# Antibody variants against a glyoxalase-family protein

The target was a glyoxalase/fosfomycin resistance/dioxygenase domain-containing protein from Bacillota, possibly a single domain of it.

Target sequence: MQNKVRIMLYVSDVMQHAMFWQENFQADIVEEIDLQEGYKNIVLGLAPTIELSLFDKAFITKYSPEVADNVPSLMLYRTDFFELHERMAQAMEIVEVNGTQTFAFPDPDGHYFVVAKG

The site comprised helical residues between Q16 and N24 and between F82 and R87, the loop from M88 to A91, and a strand-and-loop segment from P106 to G110.

The binder was an antibody Fv, numbered sequentially along each chain.

Starting heavy-chain and light-chain sequences: VH: EVQLVQSGAEVKKPGESLKISCKGSGYDFTENGIGWVRQMPGKGLEWMGIIFPSGSDARYSPSFQGQVTISADKSITTAYLQWSSLKASDTAMYYCARRDKSRGGALAYWGQGTLVTVSS VL: DIVMTQTPLSSPVTLGQPASISCRSSQSLGEDVGRTTLSWLQQRPGQPPRLLIYKASNRASGVPDRFSGSGAGTDFTLKISRVEAEDVGVYYCMQTFLNRFTFGGGTKVEIK

Modelled complex:
Amino acid sequence: MQNKVRIMLYVSDVMQHAMFWQENFQADIVEEIDLQEGYKNIVLGLAPTIELSLFDKAFITKYSPEVADNVPSLMLYRTDFFELHERMAQAMEIVEVNGTQTFAFPDPDGHYFVVAKG
Amino acid sequence: EVQLVQSGAEVKKPGESLKISCKGSGYDFTENGIGWVRQMPGKGLEWMGIIFPSGSDARYSPSFQGQVTISADKSITTAYLQWSSLKASDTAMYYCARRDKSRGGALAYWGQGTLVTVSS
Amino acid sequence: DIVMTQTPLSSPVTLGQPASISCRSSQSLGEDVGRTTLSWLQQRPGQPPRLLIYKASNRASGVPDRFSGSGAGTDFTLKISRVEAEDVGVYYCMQTFLNRFTFGGGTKVEIK
């Protein structure tokens, strides 16, 4: 077993965001955890050692308010860069930054991340 | 200017195969997906699926998964919709439409339609 | 799949009078207007569909300003401020979340 990184995202709708990441990034569900009060935590595999963990922001605001406004900044290097850009309806125009092609995209809550050509 | 030109009307019998085409011009064929939409006589619009030509990546509506094949040939900027065995219930107008990322994924450009009639 | 419910099914309208068409999605299509994945299509008799409105409220090129769209989340509206003879046809709402297009059932606009 390799060491891994788990990145936390606090979102308005866990199932909506899980579908977003699965469809666009082929990020399969690797874990589902039932939390108290009917909340659910869904963990997605972005890469072999990188996971994205989705929590309902309302749950985090209630039980861990000190981190509820944290939002990770991610740059996702993808070998399927052009195919992904074509597929993602909300992908912004491709721009070059320091010799690397990139584009920004919003998640369903309007938080922006970046894809870079791998 | 962007254009989508579809192949002509077809009259077929149940059990026959069919492949209809949608040729795109006036844009980079690999930058936008081509969707297929069915309209049965007197009915509304139904989404069938979409092809993303650069990776030959087709995505299907659950109602049409396994019922049709969507494909593209980027060397001639053409998308295809194909049946291996037509049914009378496949009688409909079939449209191709280009997804437009600058318009939030809306179907901004439409082909003229291909009428498929399947009768015994 | 996201279900799009469109009302009314038929809207007979006197020339020059307004028309209003409602569309409701089974899931939120985004609360921010700039990211909403809702479109409106017009299909005149015997013609292919044409895009009228994208991202809930943006008019497509060549669409007259008597057409307006509004809404966010689950509730969307298309308005025609003064119906003209050329506006006869069927209007569809459509969502494009995750490349899964879902259409409303259509609203037939007719002159009475």

All structures, and every verdict on whether a mutation helped, hurt or preserved binding, were computed rather than measured.

## 1. Heavy-chain S54R

Where heavy-chain S54R was made, in CDR-H2, predicted affinity climbed. The serine side chain had hydrogen-bonded to target E86. Arginine gave up that bond, kept a backbone bond to the same residue, and lay against target F82 and E83. Its longer reach across the helix probably outweighed the loss, and the mutation entered the parent sequence.

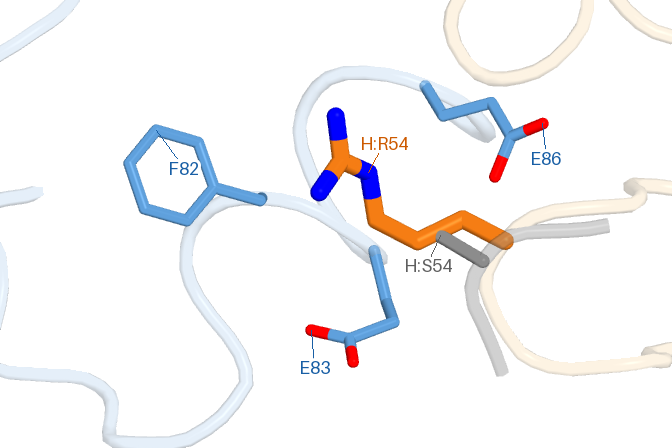
Heavy-chain S54R, with the old side chain gray, the new one orange, and target F82, E83 and E86 blue. Only one of the repeated predictions is pictured each time, with dashes for its possible hydrogen bonds; the text counts only contacts that most of the models share.

## 2. Heavy-chain K101L

Under heavy-chain K101L, in CDR-H3, the modelled interface became far weaker. Lysine had hydrogen-bonded to the backbone and side chain of target H85 and rested against target A89. The leucine side chain cannot donate such bonds, a plausible cause, although the variant could not be placed reliably on the target. Lysine was retained.

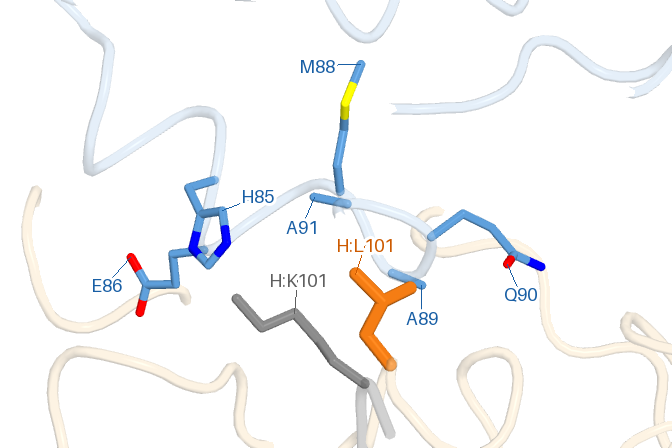
Heavy-chain K101L, superimposed on the parent's pose, near target H85, E86 and A89.

## 3. Heavy-chain G55L

Predicted binding after heavy-chain G55L was much weaker. This CDR-H2 glycine had only grazed target E83 and E86, and the variant gave no trustworthy binding geometry. Leucine may have lacked room, or the loop may have needed glycine's unusual backbone angles. The mutation was discarded.

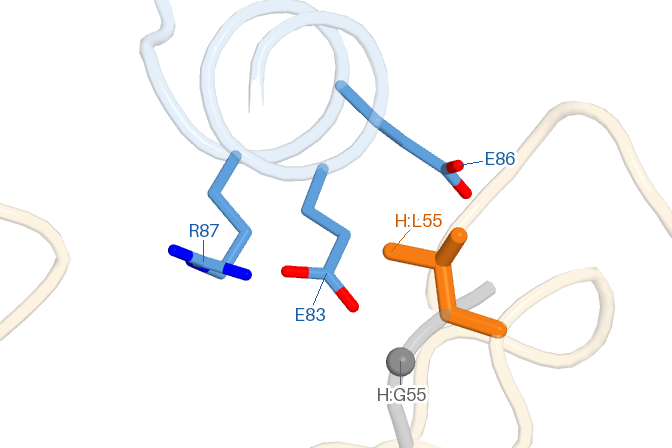
Heavy-chain G55L beside target E83, E86 and R87.

## 4. Light-chain F97W

What light-chain F97W produced was tighter predicted binding. Phenylalanine in CDR-L3 had contacted target Q16, M19 and P108, and tryptophan kept Q16 and M19. Elsewhere, heavy-chain N32 and G33 gained backbone hydrogen bonds to target E86, heavy-chain K101 exchanged a bond to the target H85 backbone for packing, and heavy-chain R99 lost contact with target A89. The larger ring may have reseated the whole Fv. It joined the parent sequence.

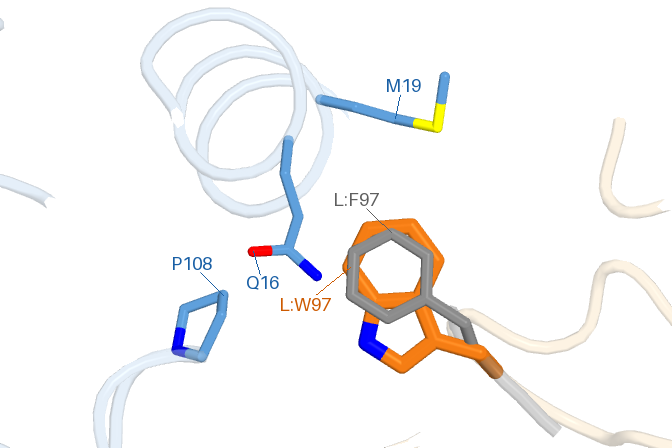
Light-chain F97W with target Q16, M19 and P108.

## 5. Light-chain R35K

Upon light-chain R35K, in CDR-L1, the complex was predicted to form about as readily. Arginine had contacted target Q90 and P106 and hydrogen-bonded to the target P108 backbone. Lysine stayed against Q90 and bonded to target Y112 instead, apparently an even exchange. The parent sequence kept arginine.

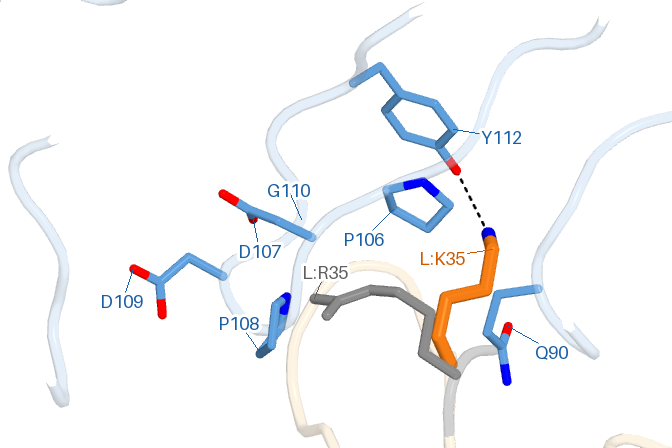
Light-chain R35K among target Q90, P106, P108 and Y112.

## 6. Light-chain R100I

Where light-chain R100I was made, in CDR-L3, computed affinity fell sharply. Arginine had formed a salt bridge with target E23, whereas isoleucine found no stable partner. Heavy-chain hydrogen bonds to target E86 and A91 also disappeared. Removing the charge pair probably loosened the wider interface, and the variant was rejected.

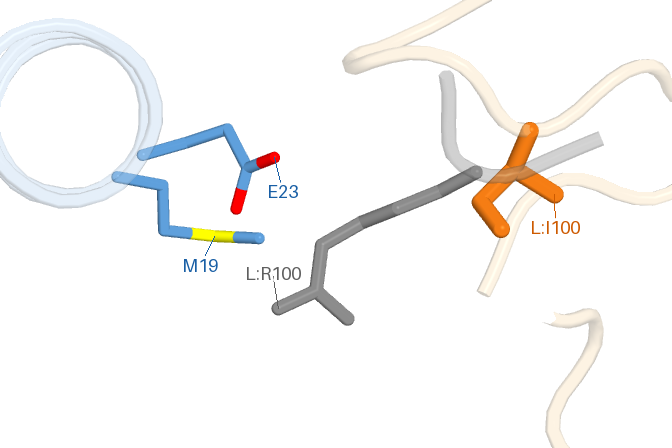
Light-chain R100I near target M19 and E23.

## 7. Heavy-chain R54S

Under heavy-chain R54S, a return to the starting residue, the predicted interface became weaker. Serine recovered its hydrogen bond to target E86 but lacked the packing against target F82 and E83, and heavy-chain G33 lost its backbone bond to E86. Covering the helix again seemed worth more than a short polar contact, and arginine stayed.

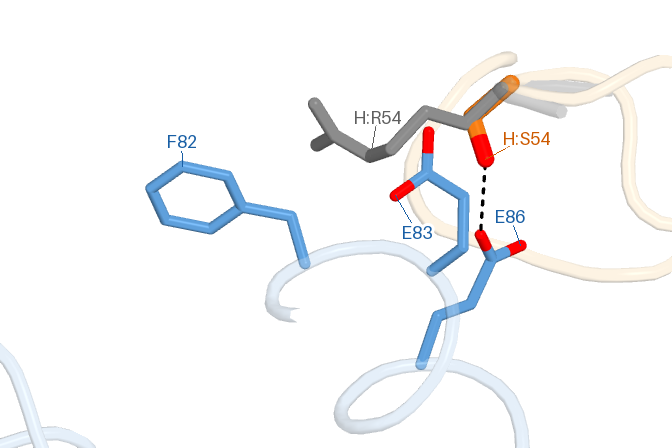
Heavy-chain R54S with target F82, E83 and E86.

## 8. Heavy-chain R99K

Modelled binding after heavy-chain R99K, in CDR-H3, was far weaker. Arginine had hydrogen-bonded to the backbones of target E86 and R87, while lysine reached only R87. Light-chain R35 also lost its bond to target P108. Since charge was conserved, the likely requirement was the branched guanidinium group, which can bridge neighbouring carbonyls. Arginine was retained.

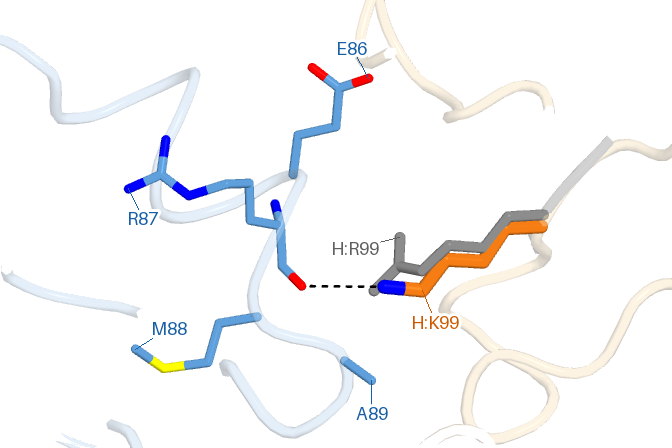
Heavy-chain R99K beside target E86, R87, M88 and A89.

## 9. Light-chain G34L

What light-chain G34L produced was much tighter computed binding. The CDR-L1 glycine had merely brushed target Q90. Leucine settled against target P108, and neighbouring light-chain V33 gained contacts with target P106 and P108, although light-chain R35 lost its bond to the P108 backbone. Burial of the nonpolar proline rings probably explained the gain. The mutation was carried forward.

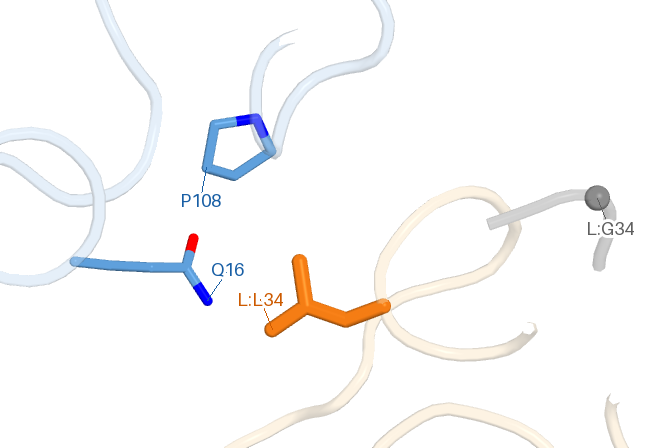
Light-chain G34L, with the previous binder superimposed on the new pose, near target Q16 and P108.

## 10. Light-chain S28N

Upon light-chain S28N, the complex was expected to form about as readily as before. Both serine and asparagine made only glancing contact with target Q16, suggesting that this CDR-L1 side chain contributed little. The parent sequence was unchanged.

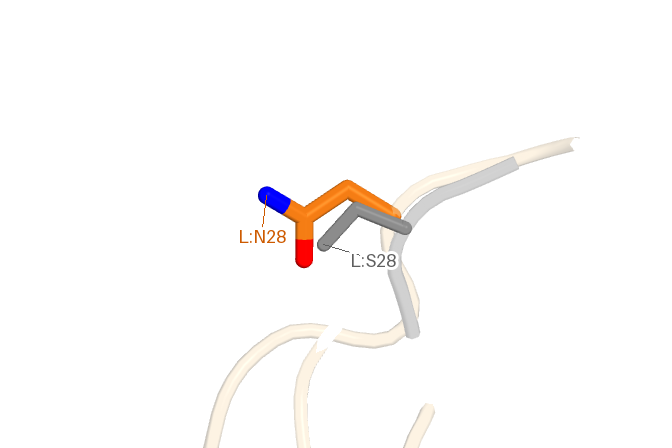
Light-chain S28N, with no target residue close enough to be drawn.

## 11. Heavy-chain F52L

Where heavy-chain F52L was made, in CDR-H2, predicted affinity dropped steeply. Both residues lay against target E86 and R87, so the direct contacts did not explain the result. Elsewhere, heavy-chain N32 lost target E86 and light-chain V33 lost target P108, while light-chain W97 gained target Q90. A flat ring may have fitted the helix better than a branched side chain. Phenylalanine stayed.

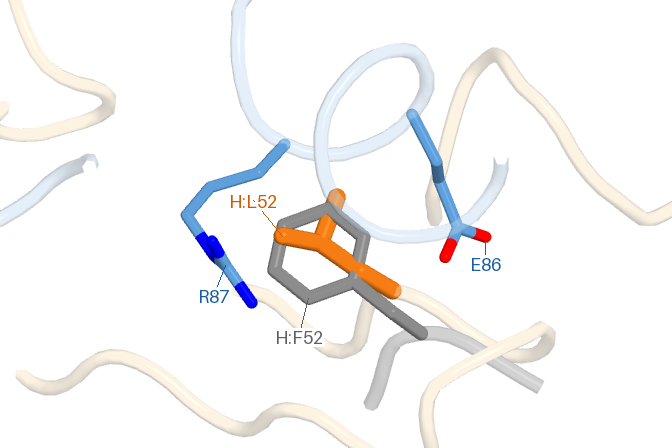
Heavy-chain F52L against target E86 and R87.

## 12. Heavy-chain R103A

Under heavy-chain R103A, the modelled interface became neither clearly stronger nor weaker. Neither residue held a persistent contact with the target, so even in CDR-H3 a large charged side chain appeared dispensable. The mutation was not adopted.

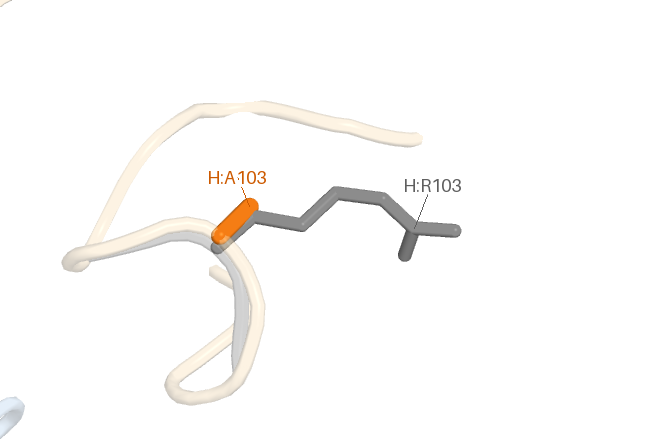
Heavy-chain R103A, with no target residue within drawing range.

## 13. Heavy-chain N32Y

Computed binding after heavy-chain N32Y was about the same. This CDR-H1 position hydrogen-bonded to target E86 through its backbone in both cases, which presumably made the choice of side chain unimportant. Asparagine remained.

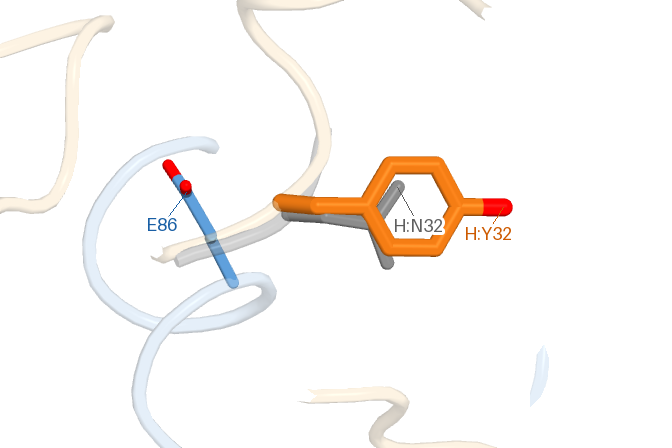
Heavy-chain N32Y beside target E86.

## 14. Light-chain W97F

What the reversion light-chain W97F produced was far weaker predicted binding. In the current parent sequence, tryptophan sat against target F20 and P108; phenylalanine touched target Q16 and P108. The salt bridge from light-chain R100 to target E23 was lost, as was the bond from heavy-chain N32 to target E86. As in variant 4, the larger ring seemed to support contacts beyond its own, and it was kept.

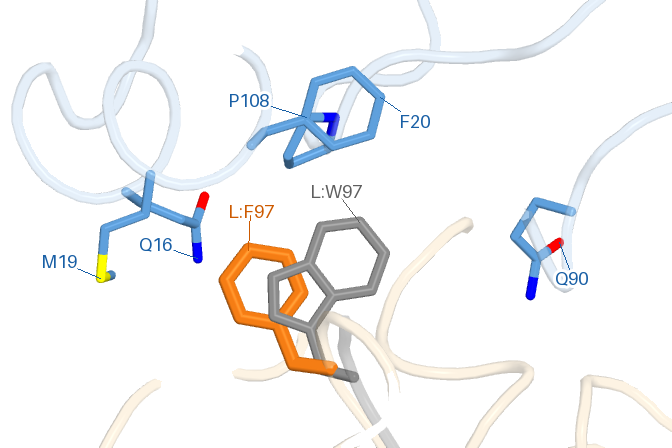
Light-chain W97F among target Q16, M19, F20 and P108.

## 15. Heavy-chain E31R

Upon heavy-chain E31R, in CDR-H1, the modelled complex formed about as readily. Either residue scarcely reached target E86, which may explain why reversing the charge brought no gain. Heavy-chain N32 lost its backbone bond to E86 without evident cost, so that bond alone probably did not account for earlier declines. Glutamate was retained.

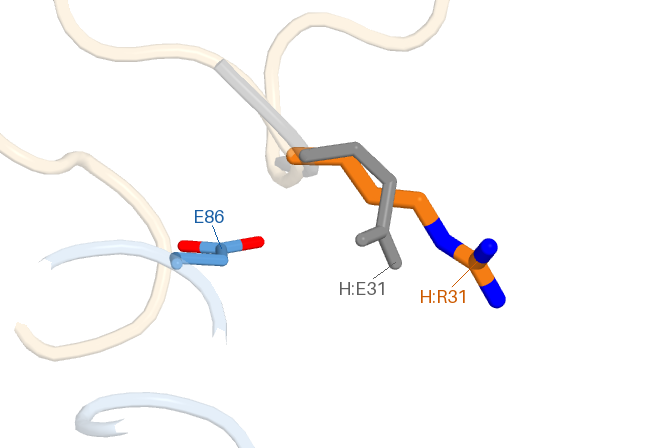
Heavy-chain E31R near target E86.

## 16. Light-chain V33K

Where light-chain V33K was made, in CDR-L1, predicted affinity fell. Valine had covered target P106 and P108, but lysine made no lasting contact. Light-chain L34 and W97 also left P108, with the tryptophan shifting from target F20 to Q16 and M19. A charged side chain apparently disrupted this nonpolar cluster, and valine stayed.

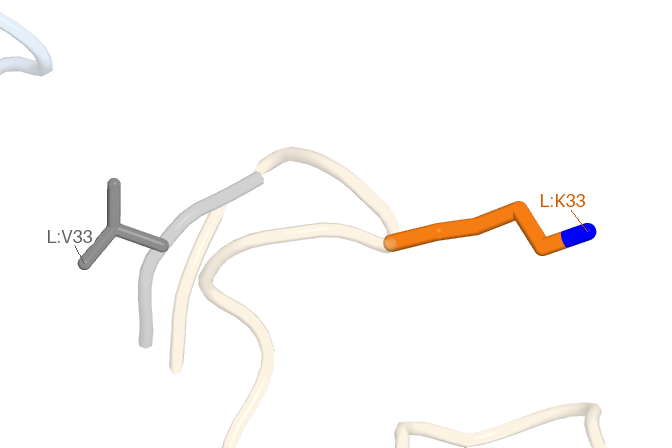
Light-chain V33K, with the previous binder superimposed on the new pose and no target residue close enough to be drawn.

## The resulting design and the target's preferences

The best design was variant 9, which combined heavy-chain S54R with light-chain F97W and G34L. It was predicted to bind far better than the starting antibody, with a confidently modelled interface.

Final sequences: VH: EVQLVQSGAEVKKPGESLKISCKGSGYDFTENGIGWVRQMPGKGLEWMGIIFPRGSDARYSPSFQGQVTISADKSITTAYLQWSSLKASDTAMYYCARRDKSRGGALAYWGQGTLVTVSS VL: DIVMTQTPLSSPVTLGQPASISCRSSQSLGEDVLRTTLSWLQQRPGQPPRLLIYKASNRASGVPDRFSGSGAGTDFTLKISRVEAEDVGVYYCMQTWLNRFTFGGGTKVEIK

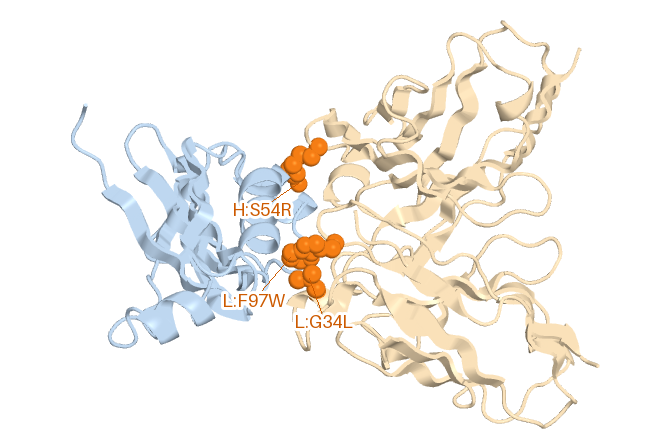
The whole final complex, with the target pale blue, the binder pale orange, and side chains that differ from the start as orange spheres.

Along the target's F82 to R87 helix and the following loop, the predictions favored a mixture of packing and polar contacts from the heavy chain. Heavy-chain R54 reached over target F82 and E83, aromatic F52 covered target E86 and R87, and R99 and K101 donated hydrogen bonds to the target backbone. Heavy-chain D57 formed a salt bridge with target R87 but was never varied.

On the light chain, they favored nonpolar V33 and L34 at the target's P106 and P108 patch, tryptophan at position 97 against target F20 and P108, and positively charged R100 opposite target E23. Light-chain T36, L98 and N99 added contacts whose importance went untested.

The predictions argued against bulk at heavy-chain G55, lysine at light-chain V33, smaller side chains at the aromatic positions, and aliphatic replacements for heavy-chain K101 or light-chain R100. Even lysine could not stand in for heavy-chain R99. The substitutions tried at heavy-chain E31, N32 and R103 and light-chain S28 and R35 were tolerated but offered no predicted gain.